The target is an acetyltransferase (GNAT) family protein from Thermovibrio guaymasensis.

Target sequence: MKDFESFFPLLKEFLGEVYGNPEKGLSIYQQKYKALDYYKNYKAKPNSYLLILKSVGKPVGFLYGRKLKGYSYIYDIFIKPSYRGKGLGKALLNAFSLLAPPPYRADVHSKALKNFKKWGFRELNSYYEDQVLWHLVEATTL

Starting minibinder: MSIEELADAVVEIAEEAAERGLSAEIELDRELAEELVRYLRSLGYEVEVVEISKAGETRRVSVRIRR

Folding the sequences together gives this model.
């Protein structure tokens, strides 16, 4: 699976950043299996889009989102750390807005909340999941 | 969304990425991607199709437009 192999490093970096150290207590084989399972879930969902930005053939950012009843949902957005501060997160959001209608929702980690607010999202509520504080955010336009 | 609207969106996405020195790919269901590719090529675009994997009842492909 050639395209998964080129995408896998970016996905693994994302999973490590958002879900903590997913490699803790896992072999490299188990870590690859988790990333593969996560990637397969993108393909099983209807009305979904996976957007990938590449620099010279190398994936440097992605967004996975889906059209749902009453809103469009952003499951994942990630920019490789070395490519941050260049507006690529906003670029991916704008791209998604051309494919899916408002309003847009996401559940974001507290560390990402400031960036989502800059992008026009407002917090609707918050909750804990596995001792991590999450924020449900919504934007009516992007 | 009509195929014309989807094509307009994909072209704009590709153009915005190119302005930043990047390329963009979009993964779609095979049937939708095939229709999109035919339409874009009929308009004169160079369109690359990259098969990502075969999955269950549908096969998804990644579409990239070249300037």
């Amino acid at each position: 699976m050639k395209d998964f192999e080129s995408f896998f490093p970016l996905l693994k970096e994302f999973l490590g950043e958002v879900y903590g150290n997913p490699e803790k207590g896992l072999s490299i084989y188990q870590q690859k299996y988790k990333a593969l399972d996560y990637y397969k879930n993108y393909k099983a969902k209807p009305n979904s889009y996976l957007l990938i930005l590449k620099s010279v053939g190398k994936p440097v950012g992605f967004l996975y989102g889906r059209k749902l009843k009453g809103y469009s949902y952003i499951y994942d957005i990630f920019i490789k750390p070395s490519y941050r501060g260049k507006g690529l997160g906003k670029a991916l959001l704008n791209a998604f807005s051309l494919l899916a209608p408002p309003p847009y929702r996401a559940d974001v980690h507290s560390k990402a909340l400031k960036n989502f607010k800059k992008w026009g999202f407002r917090e609707l509520n918050s909750y804990y999941e596995d001792q991590v504080l999450w924020h449900l955010v919504e934007a009516t336009t992007l | 969304m009509s195929i014309e609207e989807l094509a307009d969106a994909v072209v704009e996405i590709a153009e915005e990425a190119a302005e930043r020195g990047l390329s963009a790919e979009i993964e779609l269901d095979r049937e939708l991607a095939e229709e999109l590719v035919r339409y874009l090529r009929s308009l004169g675009y160079e369109v690359e199709v990259v098969e990502i994997s075969k999955a269950g009842e549908t096969r998804r492909v990644s579409v990239r437009i070249r300037r």

Every structure and effect described here was predicted, and none rests on a binding measurement.

The first variant, E12D+E25Y+E27R, sharply reduced predicted binding. In the starting binder, helix residue E12 lay against target L98, while strand residues E25 and E27 made backbone hydrogen bonds to target I52 and L50. E25 also formed a salt bridge with target K54, which tyrosine cannot do. The variant could not be placed reliably on the target, so its contacts were unknown.

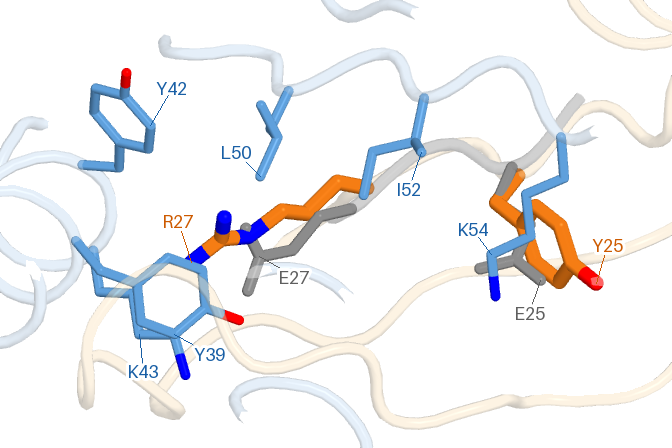
E25Y and E27R laid onto the earlier design's pose near target K43, L50, I52 and K54, with old side chains gray, new ones orange and target residues blue. In every panel, a dashed line is a polar contact in that particular model; the text counts only contacts that most of the models share.

A7L was predicted to weaken binding. Neither alanine nor leucine at this first-helix position made steady contact with the target. Elsewhere, binder R60 left target K43 and hydrogen-bonded to target Y39. The effect was presumably indirect, and the contacts did not explain it.

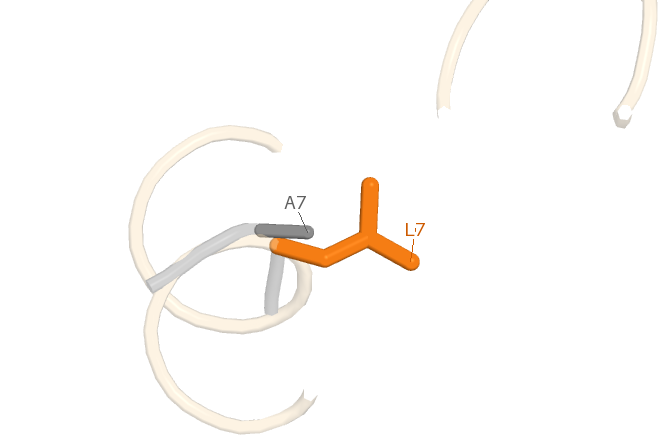
A7L, with no target residue close enough to be drawn.

With R60E, predicted binding was reduced. The arginine, on the binder's third strand, had rested against target K43 and hydrogen-bonded to the backbone of target S48. Glutamate kept neither contact and put a negative charge near target D3, so repulsion probably added to the cost.

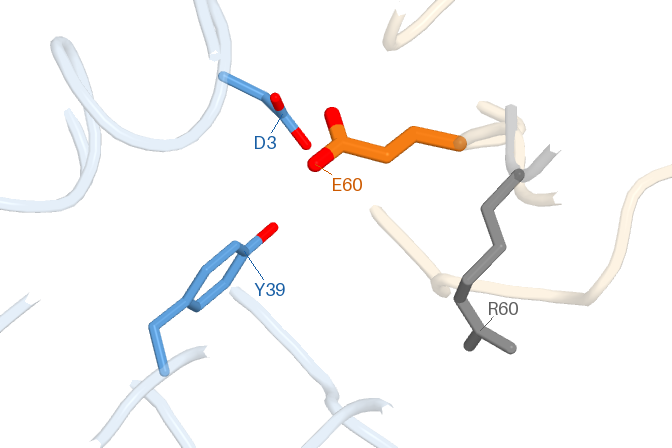
R60E near target D3 and Y39, with the old binder laid onto the new pose.

A9G+A24S+R60Y was predicted to weaken binding greatly. Binder A9 had met target L98, and A24 had grazed target I52 and L53. Glycine removes a methyl group and tends to destabilize helices, serine adds polarity beside a hydrophobic strand, and tyrosine lacks arginine's charge. Any of these could have mattered, but no dependable model of the complex emerged.

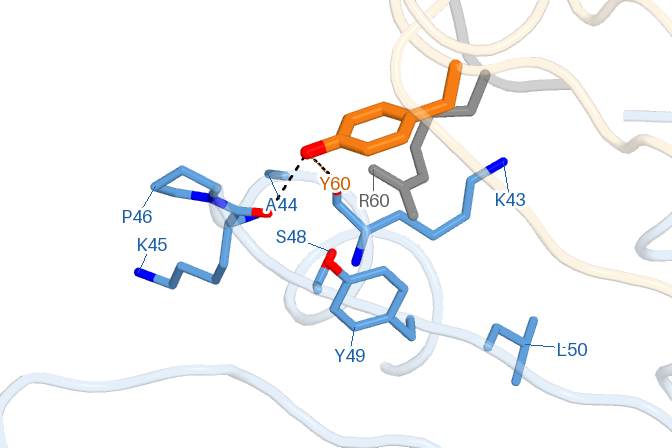
R60Y near target K43, S48, Y49 and L50.

Predicted binding fell steeply with E12G+R20Y+E25R, whose position on the target was also uncertain. The mutations removed the side chain that met target L98, put a ring at the helix position skirting target K86 to L88, and reversed the charge facing target K54. Turning that salt bridge into a likely repulsion was one plausible cause.

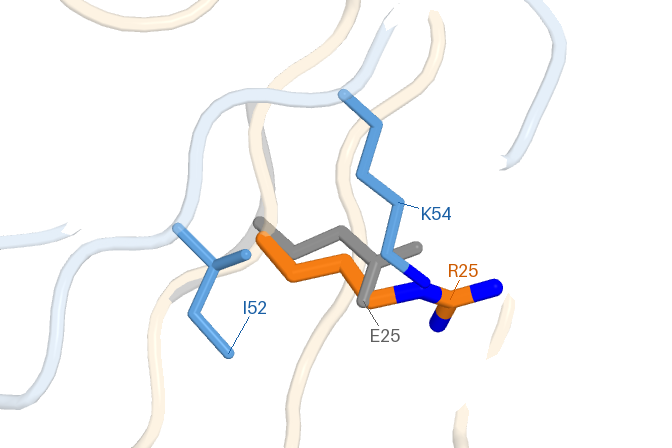
E25R beside target I52 and K54.

A9N+L22A+I52D reduced predicted binding. Binder N9 stayed against target L98 and added a hydrogen bond to its backbone. However, loop residue L22 had nestled among target L53, K54, S55 and L88, and alanine only brushed K54 and L88. Binder I52 had contacted target D3, Y39 and K43, whereas aspartate kept only D3, a like charge. The lost packing and the repulsion may have outweighed the new bond.

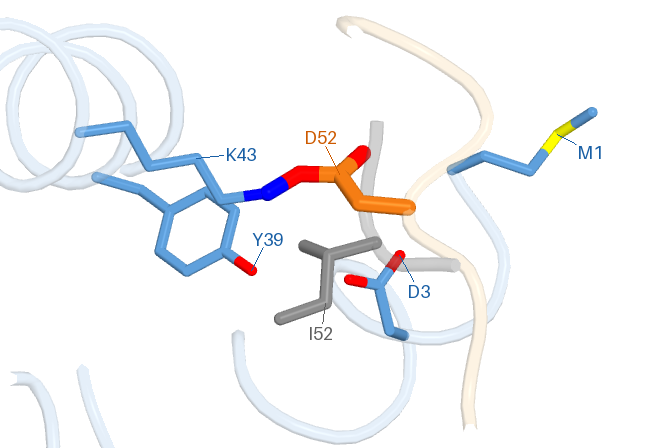
I52D near target D3, Y39 and K43.

L6A improved predicted binding and became the running best. Both leucine and alanine made only glancing contact with target L99, but their helix neighbors shifted. Binder A9 gained target L99, I13 exchanged L99 for target L53 and A91, and E12 left target L98. Binder I52 also lost target Y39. The smaller side chain may have let the helix settle differently against this hydrophobic surface.

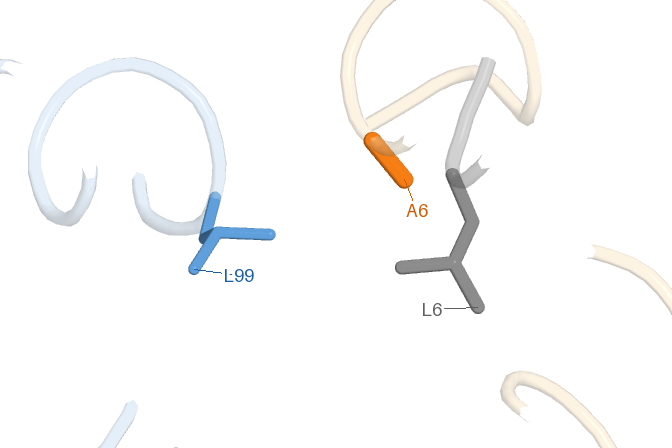
L6A near target L99.

Adding L28F+L32M+T58R was predicted to strengthen binding further, and this variant became the running best. On the binder's first strand, L28 had touched target Y49, while phenylalanine reached target L99. M32 had no steady target contact, and R58 stayed at the fringe near target Y42, K43 and S48. Binder E12, I26 and I52 gained contact with target L98, L99 and K43, respectively, although D29 lost a hydrogen bond to the backbone of target N47. An aromatic ring suits the hydrophobic patch around L99, but F28 was not tested alone.

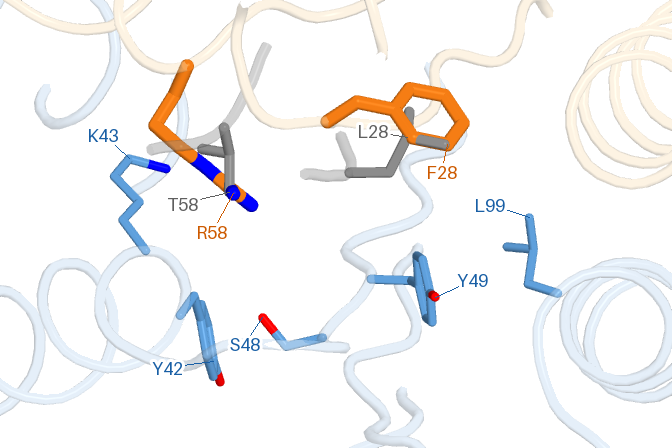
L28F and T58R near target Y42, K43, S48, Y49 and L99.

L22Y, made on this four-mutation background, reduced predicted binding substantially. Tyrosine touched the same target residues as the loop's leucine now did: K54, S55, V60, Y83 and L88. Yet binder I13 lost target L53, A9 lost target L99, and M1 lost target Y49. The larger ring may have fitted only by displacing the neighboring helix.

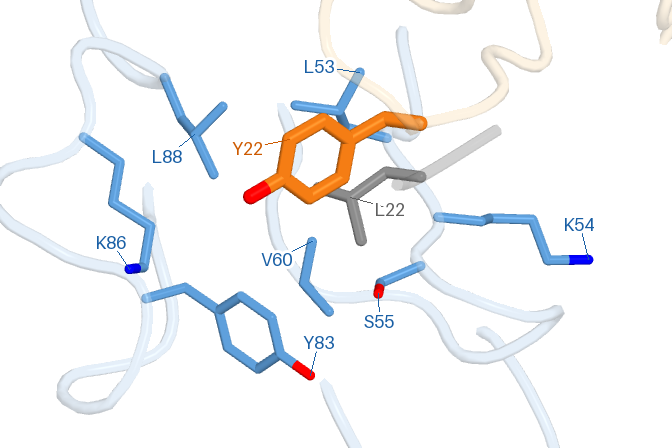
L22Y among target K54, S55, V60, Y83 and L88.

For M1V+A6I+R20Y, predicted binding was greatly reduced. The binder's N-terminal methionine had covered target Y49 and L99, and valine reached neither. I6 made no steady target contact. R20 had lain along target K86 and L88 and hydrogen-bonded to the K86 backbone, while tyrosine kept only L88. Binder F28 also lost target L99, so the damage seemed to extend to both ends of the helix.

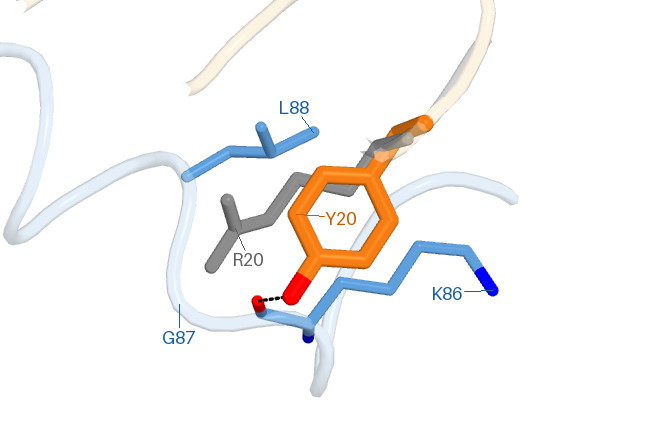
R20Y beside target K86, G87 and L88.

I26W was predicted to weaken binding markedly. On the binder's first strand, isoleucine had fitted against target L51 and L99. Tryptophan kept both and added target Y49 and A95, but binder M1 lost target Y49, binder I52 lost target D3 and K43, and binder E51 moved close to the like-charged D3. The bulky ring probably forced the rest of the binder out of position.

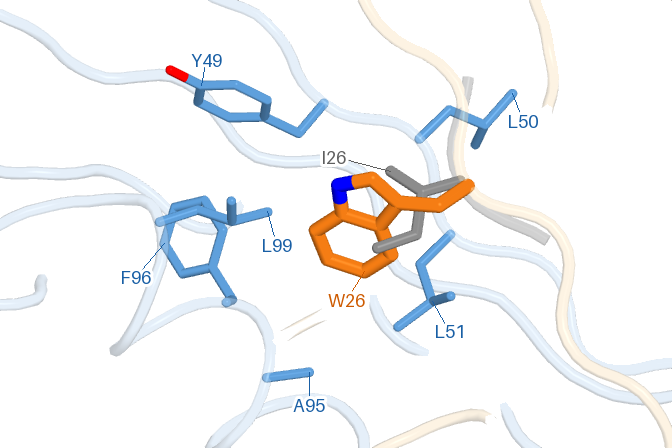
I26W among target Y49, L51, A95 and L99.

M1L+R20E+I26Y brought a large reduction in predicted binding. Binder L1 kept target L99 but lost Y49. E20 formed a salt bridge with target K86 but gave up the backbone hydrogen bond and the contact with target L88. Y26 retained target L51 and L99 and hydrogen-bonded to the backbone of target A95 and F96. The new polar contacts did not compensate, and crowding at position 26 may again have contributed.

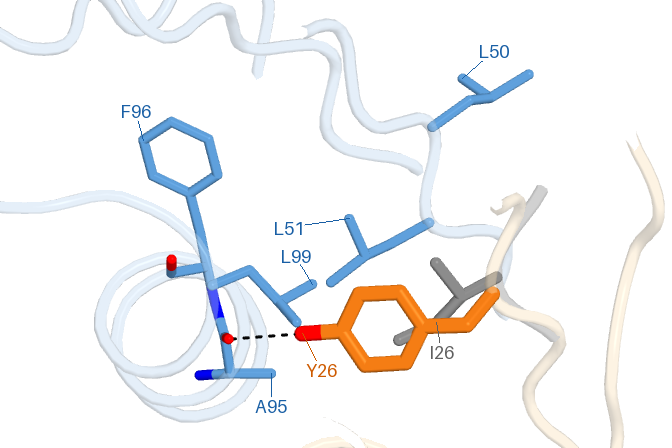
I26Y among target L51, A95, F96 and L99.

With E5I+A24E+E27R, predicted binding dropped heavily, and no trustworthy placement was found. Binder E5 and A24 had been marginal contacts, near target L98 and target I52 and L53, respectively. In the running best, E27 formed a salt bridge with target K43, which arginine would be expected to repel. Glutamate at 24 also put a charge beside hydrophobic residues, so either change could have been responsible.

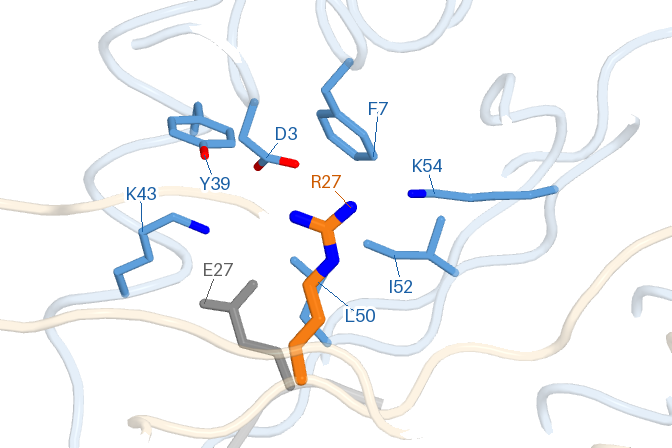
E27R laid onto the earlier design's pose, near target D3, Y39, K43 and L50.

I13L+E27D+F28L was predicted to weaken binding. Binder L13 kept isoleucine's contacts with target L53, A91, L92 and A95 and added L51. D27 preserved the salt bridge to target K43 and the backbone bond to target L50. Restoring leucine at 28 traded target L99 for Y49, while binder I52 lost target D3 and K43. This was consistent with a useful role for F28, without isolating it.

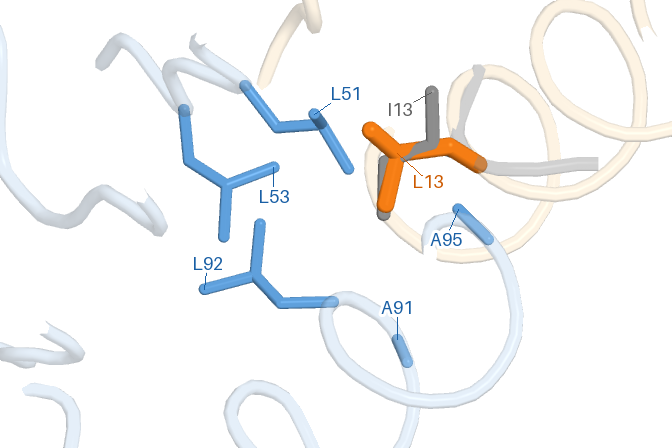
I13L among target L51, L53, A91, L92 and A95.

Predicted binding was much reduced by E5W+E25K+R60S. Binder W5 remained peripheral to target L98. K25 kept its backbone bond to target I52 and paired with target D3, but now faced target K54 with a like charge. R60, which in the running best formed a salt bridge with target D3 and lay against target I52, gave way to a serine with no steady contact. Losing both existing charge pairs probably cost more than the new one returned.

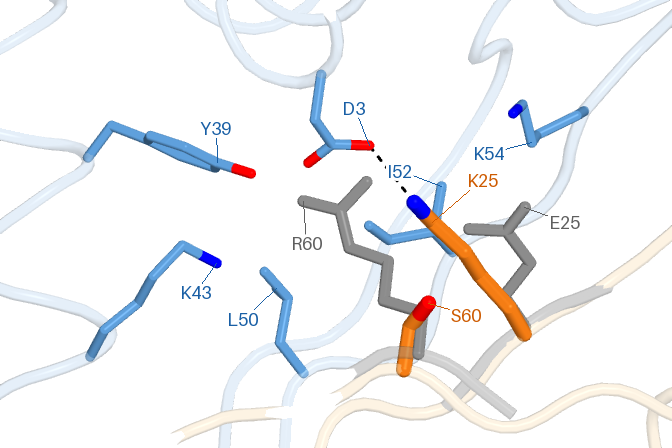
E25K and R60S near target D3, K43, I52 and K54.

I52P reduced predicted binding. The isoleucine in this binder loop had leaned on target D3 and K43, whereas proline only skimmed D3. Binder S53 gained a backbone hydrogen bond to target D3, but R60 lost its salt bridge there and E27 lost its packing against target L50. The shorter, more rigid residue may have reshaped this edge of the interface.

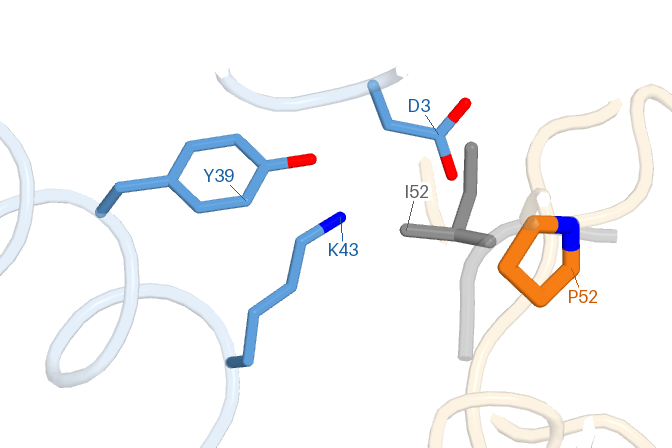
I52P near target D3, Y39 and K43.

M1Y was predicted to weaken binding. Like the methionine, tyrosine contacted target Y49 and L99, but binder F28 lost L99. A flexible side chain may share this patch with F28 more easily than a second ring does.

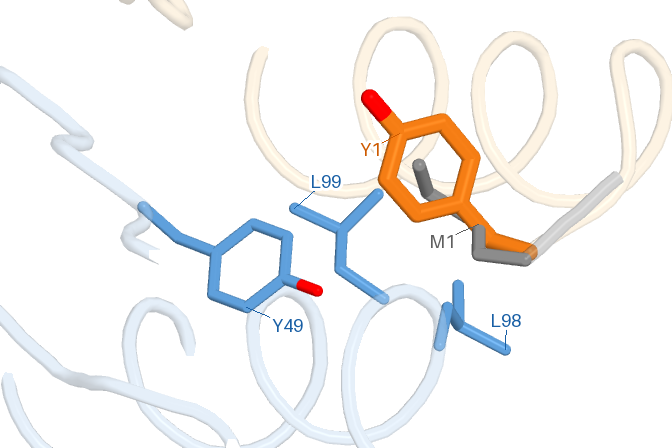
M1Y beside target Y49, L98 and L99.

A9W led to a large fall in predicted binding. Tryptophan kept alanine's contacts with target L98 and L99 and hydrogen-bonded to the L98 backbone. However, binder I13 shifted from target L53 and A91 toward L99, and binder M1 lost target Y49. The ring likely acted as a wedge where the two helices approached closely.

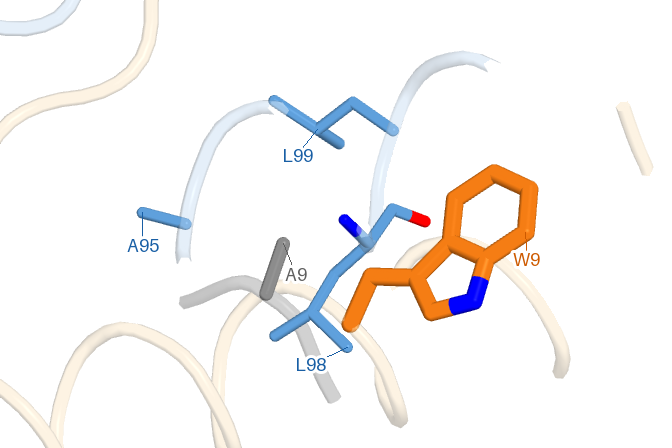
A9W against target A95, L98 and L99.

I13Y+R20Q+F28Y reduced predicted binding severely. Binder Y13 exchanged target A91 for L51 and hydrogen-bonded to the backbone of target I52. Q20 stayed against target K86 and L88 but lacked arginine's hydrogen bond, and Y28 met target Y49 instead of L99. Two added hydroxyl groups may have suited these hydrophobic sites poorly, though the three effects could not be separated.

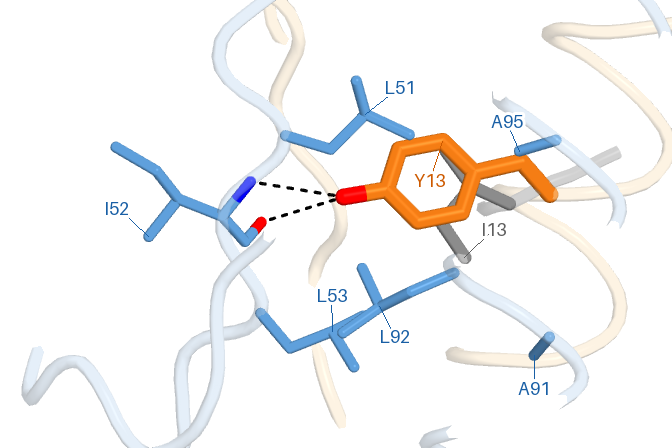
I13Y among target L51, I52, L53, A91, L92 and A95.

The best design overall carried L6A+L28F+L32M+T58R. Its predicted binding was greatly improved over the start, and its interface was modelled with confidence.

Final sequence: MSIEEAADAVVEIAEEAAERGLSAEIEFDREMAEELVRYLRSLGYEVEVVEISKAGERRRVSVRIRR

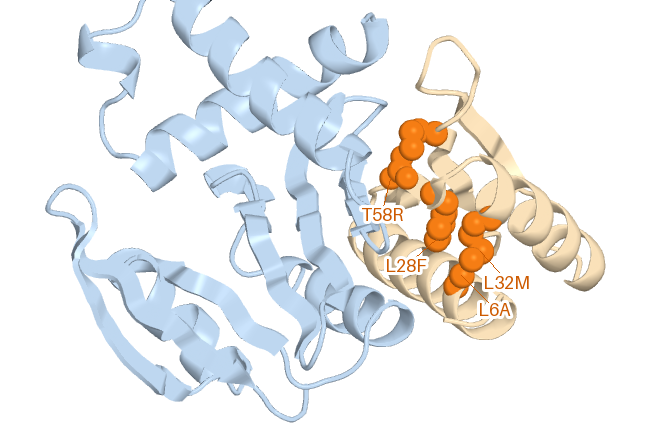
The whole final complex, with the target pale blue, the binder pale orange and side chains that differ from the start shown as orange spheres.

The predictions favored a binder strand that paired through S23, E25 and E27 with the backbone of target K54, I52 and L50. Beside it, they favored closely fitted hydrophobic side chains: I13 against target L53, A91, L92 and A95, I26 against target L51 and L99, and L22 in the pocket lined by target V60, Y83 and L88. Around target L98 and L99, the preferred combination was small alanines at binder positions 6 and 9, a flexible M1 and an aromatic F28, though the evidence for F28 came only from combined mutations.

At the edges, the predictions favored acidic residues at binder positions 25 and 27, facing target K54 and K43, and arginines at 20 and 60, reaching the target's K86 backbone and D3. Isoleucine was preferred at binder position 52. They disfavored reversing those charges, placing acids near target D3, and putting large rings at binder positions 1, 9, 22 or 26, where keeping or adding local contacts came with losses elsewhere in the interface.